Computed notes on a minibinder for the ClpL ATP-binding subunit

The target is the ATP-dependent Clp protease ATP-binding subunit ClpL from Streptococcus, a member of the Clp/Hsp100 family of ATP-driven chaperones; the sequence shown may be only one domain of it. Structures and outcomes here are all computed, not measured: a model predicts each complex, and each effect is read from how its interface scores against that of the design it came from. Whether any of these proteins binds in reality is unknown.

Target sequence: MTEDADKPELMDRLKPFFRPEFLNRFNAVIEFSHLTKEDLSKIVDLMLAEVNQTLAKKDIDLVVSQAAKDYITEEGYDEVMGVRPLRRVVEQEIRDKVTDFHLDHLDAKHLEADMEDGGLVIREKA

Starting design, a minibinder of 88 residues: GGYLFNKAKELAVELKERLEKITEDNVIVKPEREGDNINVYLLVPNIGFMVIEYDEEADSVEEVKEMFEGLTRFVRKMAEEARAAAAQ

A model of the two together, with the target as the first chain:
């Protein structure tokens, strides 16, 4: 996904809105078509942090394994549709499954999302 | 310690709300701190992913506010262009 010299970069579209000295603060400015796997991994972490903020209100913390994060990224990544399918996968695989697990295990506080037999599972972590 | 980071978190909540009204979509604005380094992660659907860096000791709340005002103007312009294109 190397940027074409004939296409405007997202940074070029930003420039008119900022004084030049502010532009140096942008460490990354990335269109969705140019996201690397590292960028997507950070985006998944940010989405999971939002889920954890909600869970903390119920005194629950969730640790998501790297294998589970990789699964979410693979299931939700779409070069054409961007990151919206990824948010849907996070809701379905994490938020919904944690909610279901919690309804069956009301005292569980420390949860883990991990991969088992090709599927994402929620379990209590010791 | 953490005065700039705490103010950035407050400003990030406000920015998220503004941008979500403008785009009519979910937006992430998340400051994270490691030592003196503050990274503000911004994910705006249909636009992109941005990371803005500040230093807890060297930078000021006014600099964060001015940046967030510029981001608001930028995202508003992008949303207006998208609506105009859809209304052909």

In the starting model the binder meets the target with three surfaces. Its long second helix lies over target residues F17, F18, F22 and F26, with M67, L71 and F74 supplying most of the greasy contact and E63, E66 and E81 pairing with target arginines R25, R19 and R13. Its third strand runs beside the target strand N27 to I30, and the two are joined by backbone hydrogen bonds from F49, V51 and E53. Its first two strands cover the target helix that holds K42, I43, L46, M47 and E50, using I28, K30, Y41 and L43, while E32 forms a salt bridge with K42. At the edge, D25 pairs with target R84. The starting design is the first current lead.

Mutant 1. The swap is N46→D, in the loop just before binder strand 3. It is predicted to bind better than the starting design and becomes the current lead. N46 sits near target F32 and R84 but makes little contact with either. D46 forms a salt bridge with R84. The likely reason is charge: aspartate is negative and can pair with the positive arginine, while asparagine is neutral.

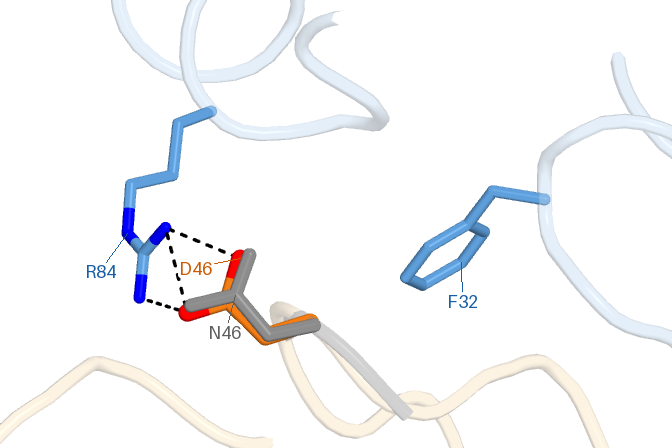
Close-up of N46→D, with the old side chain in gray, the new one in orange and target residues F32 and R84 in blue. Throughout, dashed lines are the polar contacts of just the one model drawn; a bond that most other predictions lack is treated as absent in the text.

Mutant 2. N39→Y, on binder strand 2, is predicted to be neutral, so the current lead stays as it is. The asparagine only grazes target N27, and the tyrosine does no more. A large aromatic ring probably adds little where it finds no surface to cover, which would fit the flat result.

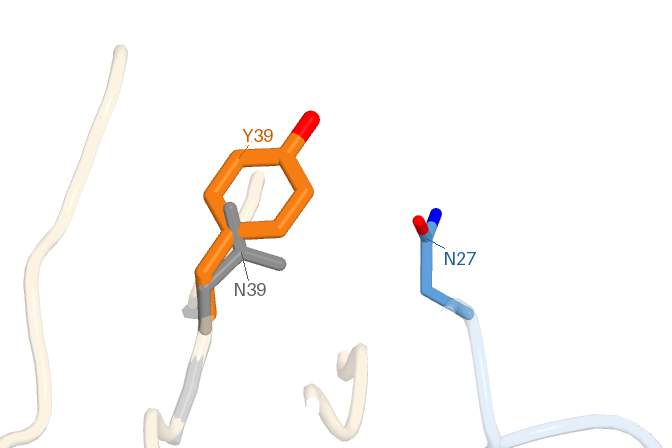
Close-up of N39→Y, with target residue N27 drawn.

Mutant 3. Here E32→D shortens an acidic side chain on binder strand 1. The mutant ranks worse than the current lead and is set aside. E32 holds a salt bridge with target K42; D32 keeps the negative charge but has no lasting contact with the target. Aspartate is one carbon shorter than glutamate, so reach is the probable problem.

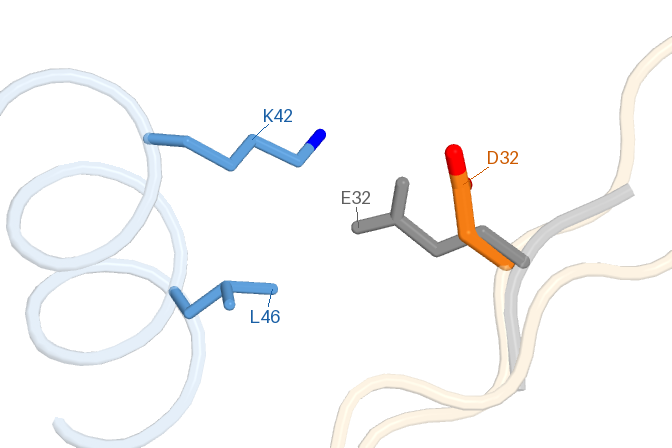
Close-up of E32→D, with target residues K42 and L46 drawn.

Mutant 4. V51→M, in the middle of binder strand 3, comes out behind in the prediction, and the lead does not change. V51 lies against target N27 and A28 and shares backbone hydrogen bonds with both. M51 keeps those bonds and still touches N27, but its side chain no longer rests on A28. The longer, more flexible methionine may simply suit this close strand pairing less well than compact valine.

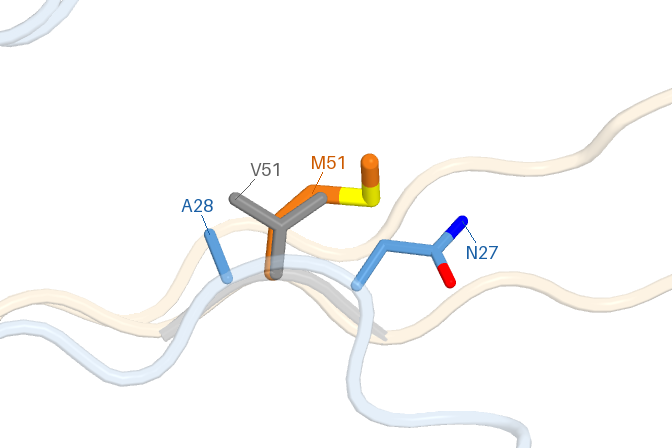
Close-up of V51→M, with target residues N27 and A28 drawn.

Mutant 5. R73→A removes a long, charged side chain from binder helix 2. The swap is predicted to be neutral and is not carried forward. R73 reaches the backbone of target F17 with a side-chain hydrogen bond and also lies against that residue. A73 loses the hydrogen bond but still touches F17. That bond therefore seems to contribute little to the predicted binding.

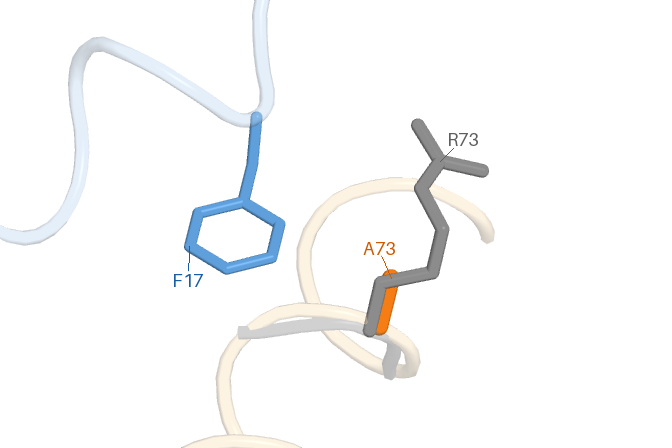
Close-up of R73→A, with target residue F17 drawn.

Mutant 6. One helical turn further along, K77→W puts a broad aromatic side chain on binder helix 2. It ranks level with the current lead, which is kept. Lysine and tryptophan both make contact with target F17. An aromatic partner for a phenylalanine is reasonable chemistry, yet here it brings no predicted gain, and the contacts do not show why.

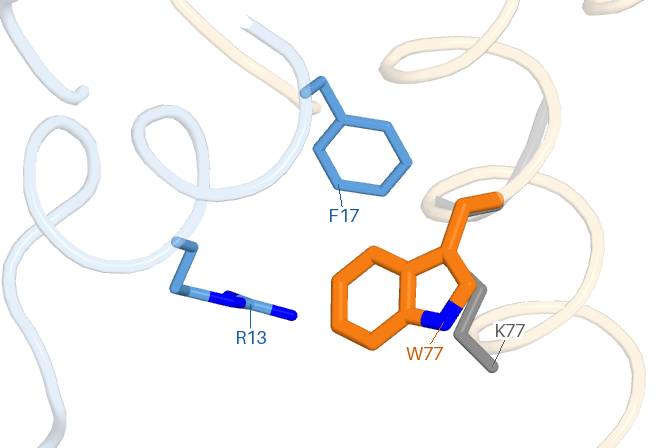
Close-up of K77→W, with target residues R13 and F17 drawn.

Mutant 7. K30→V exchanges a charged residue for a small hydrophobic one on binder strand 1. The prediction calls it neutral, and the lead stands. K30 lies along target L46, and V30 does the same. Nearby, binder I28 loses its contact with target E50. The carbon chain of lysine can cover a leucine much as valine does, which may be why the two rank alike.

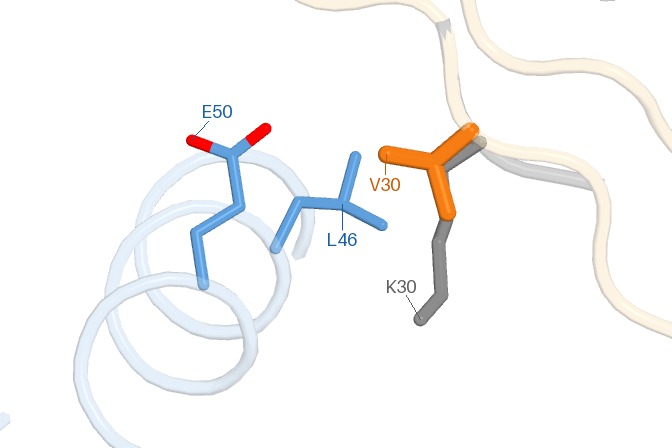
Close-up of K30→V, with target residues L46 and E50 drawn.

Mutant 8. I28→H, also on binder strand 1, is predicted to be strongly deleterious, and the lead is unchanged. I28 nestles among target L46, M47 and E50. H28 gives up L46, stays against M47 and E50, and gains a hydrogen bond to E50. The new bond evidently does not make up for the change. The probable cause is polarity, since histidine is a poorer match than isoleucine for the hydrophobic side chains of L46 and M47.

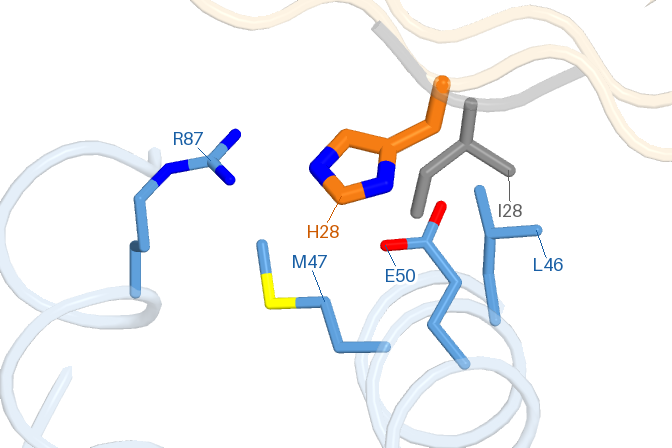
Close-up of I28→H, with target residues L46, M47, E50 and R87 drawn.

Mutant 9. The swap is V51→Y, a second test of the central position on binder strand 3. It too is predicted to bind worse than the current lead. Y51 keeps everything listed for V51: the backbone hydrogen bonds with target N27 and A28, and side-chain contact with both. The contacts therefore do not explain the loss. Size is one possibility, because tyrosine, like the methionine tried earlier, is bulkier than valine.

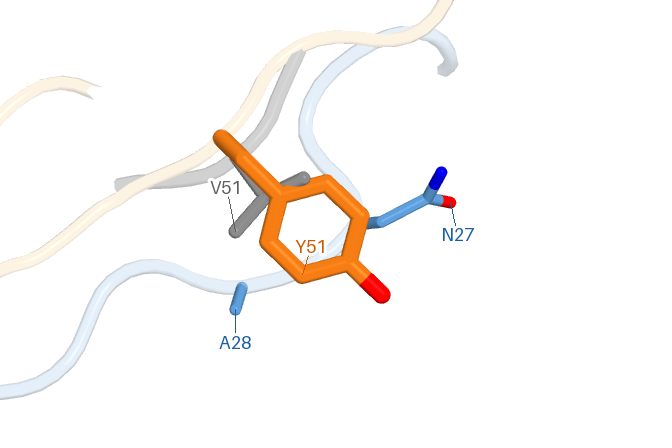
Close-up of V51→Y, with target residues N27 and A28 drawn.

Mutant 10. N26→R adds a positive charge to the loop before binder strand 1. The result is predicted to be neutral, so asparagine stays. N26 rests against target R87. R26 does too, and it also forms a salt bridge with target E50, but it brings its positive charge close to that of R87. Attraction to E50 and repulsion from R87 may roughly cancel.

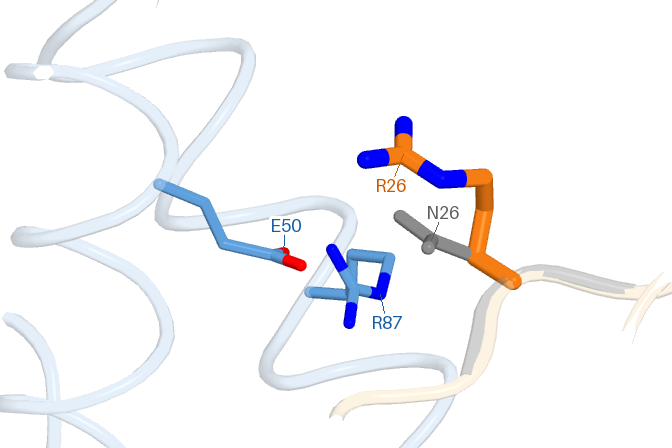
Close-up of N26→R, with target residues E50 and R87 drawn.

Mutant 11. D59→E lengthens an acidic side chain in the loop leading to binder helix 2. Again the prediction finds no real difference, and the current lead is kept. D59 and E59 both form a salt bridge with target R25. A backbone hydrogen bond from binder E53 to R25 is lost in the mutant, with no visible cost. At this position the negative charge seems to matter more than the exact length.

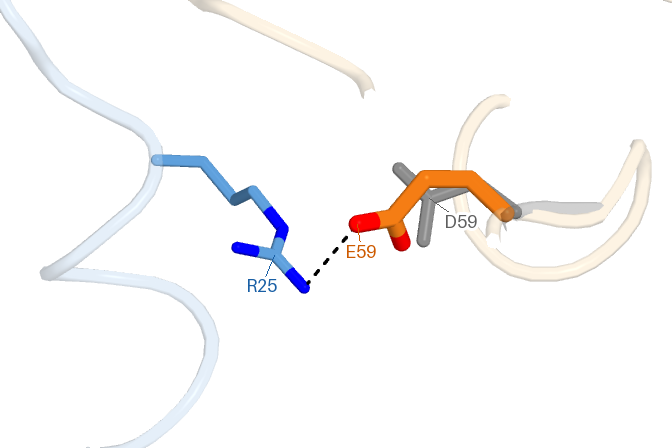
Close-up of D59→E, with target residue R25 drawn.

Mutant 12. I47→V trims one carbon from a side chain at the start of binder strand 3. It comes out ahead in the prediction and replaces the current lead, which now carries D46 and V47. Isoleucine and valine both touch target L10, so the listed contacts give no reason for the gain. All that can be said is that the smaller hydrophobic side chain still meets the leucine.

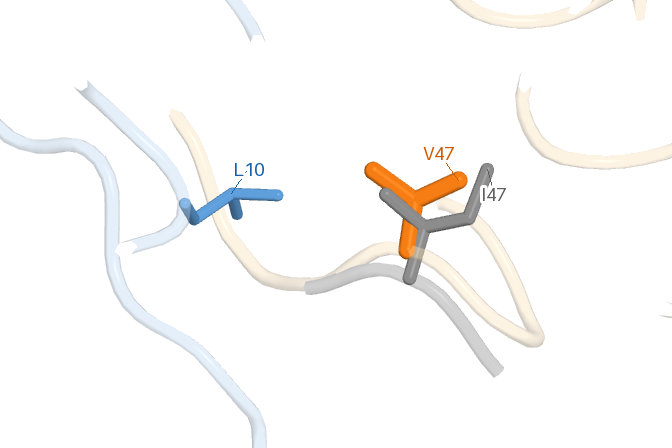
Close-up of I47→V, with target residue L10 drawn.

Mutant 13. E81→Q, near the end of binder helix 2, neutralizes an acid while keeping nearly the same size. It ranks worse than the new lead and is dropped. E81 forms a salt bridge with target R13, whereas Q81 holds no stable contact with the target. Loss of the negative charge is the likely cause, as the two side chains are otherwise so similar.

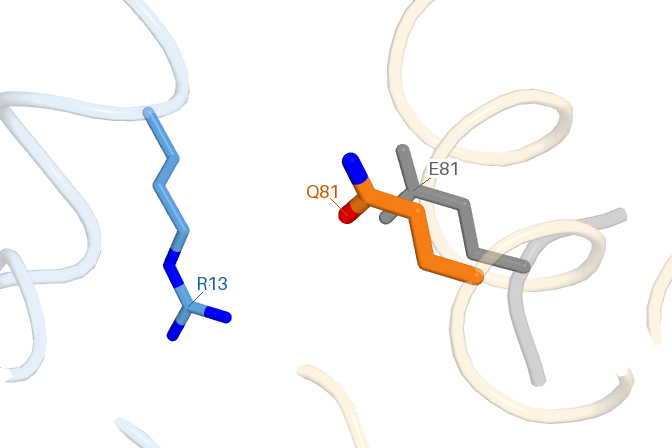
Close-up of E81→Q, with target residue R13 drawn.

Mutant 14. E32→I returns to the strand 1 position tested earlier with aspartate, this time with a hydrophobic residue. It is predicted to be deleterious, and E32 remains. The salt bridge with target K42 disappears, and I32 makes only slight contact with target L46. Both replacements at this position lose the pairing with K42, and both rank worse, which suggests that the pairing is worth having.

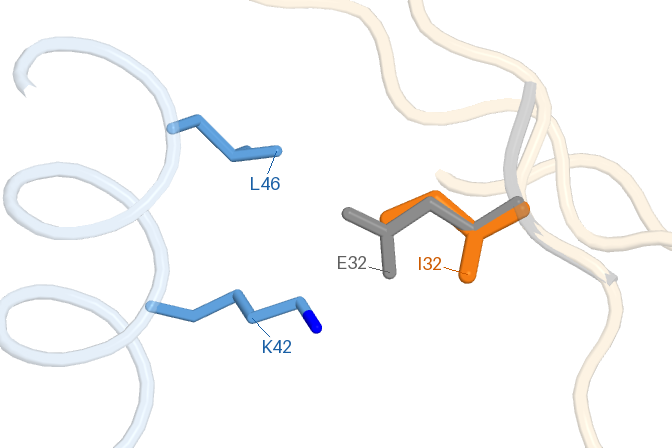
Close-up of E32→I, with target residues K42 and L46 drawn.

Mutant 15. F49→M replaces an aromatic residue on binder strand 3. The prediction places it behind the current lead. F49 lies against target L35, D39 and I43 and shares backbone hydrogen bonds with I30. M49 keeps the bonds, D39 and I43, but loses L35. Neighboring M50 gains contact with target L14 and F26, which does not rescue the mutant. Methionine probably fills this hydrophobic spot less fully than the phenylalanine ring.

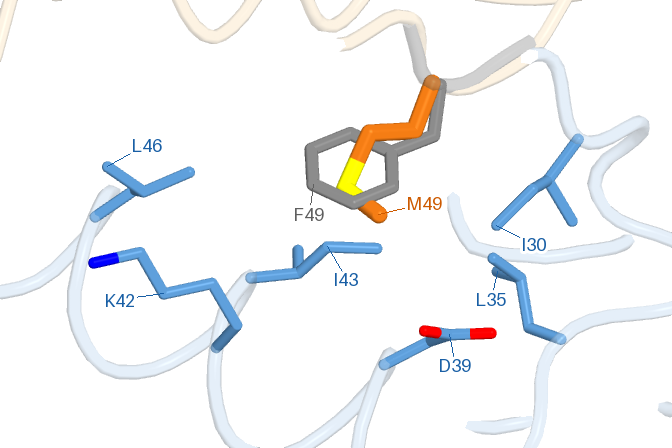
Close-up of F49→M, with target residues I30, L35, D39, K42, I43 and L46 drawn.

Mutant 16. With L43→M, on binder strand 2, predicted binding is again worse, and the lead holds. L43 touches target F32, I43 and V83; M43 keeps only F32. Two neighbors also lose a contact each, I28 with target E50 and F49 with target D39. Both side chains are hydrophobic, so the difference more likely lies in shape, with branched leucine suiting this pocket better than linear methionine.

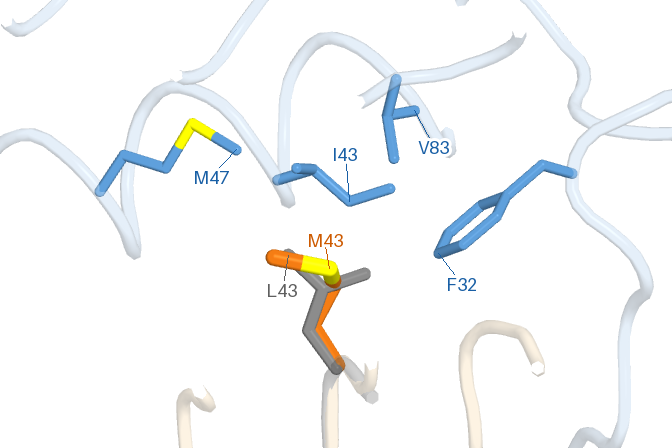
Close-up of L43→M, with target residues F32, I43, M47 and V83 drawn.

The best design overall is the current lead at this point: the starting sequence with N46→D and I47→V. It is predicted to bind better than the starting design, and each swap ranked better when it was added.

Final design: GGYLFNKAKELAVELKERLEKITEDNVIVKPEREGDNINVYLLVPDVGFMVIEYDEEADSVEEVKEMFEGLTRFVRKMAEEARAAAAQ

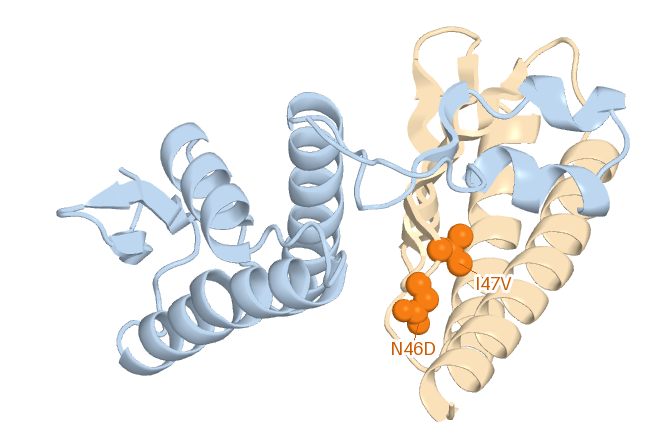
The whole final complex, with the target in pale blue, the binder in pale orange and the side chains that differ from the start as orange spheres.

What this target wants from a binder, as far as the predictions go, is a hydrophobic core ringed by well-placed acids. The core positions tested on the strands are I28, L43 and F49, which cover target L46, M47, I43, L35, F32 and V83. The predictions favor keeping their hydrophobic side chains: histidine at 28 is much worse, and methionine is worse at both 43 and 49. V51, beside N27 and A28, is best left as valine, since two larger residues both rank lower. At 47, valine is favored over isoleucine, for reasons the contacts do not show.

The target's positive residues call for negative partners. Aspartate at 46 suits R84, glutamate at 81 suits R13, and glutamate at 32 suits K42, where aspartate falls short. At 59, facing R25, either acid serves. A new salt bridge is no guarantee of a gain, though, as arginine at 26 shows beside R87.

Positions 30, 39, 73 and 77 tolerate the single swap tried at each, so they offer room for other design needs. The things to avoid are polar groups against L46 and M47, lost or shortened acids opposite K42, a neutral residue opposite R13, and extra bulk at V51.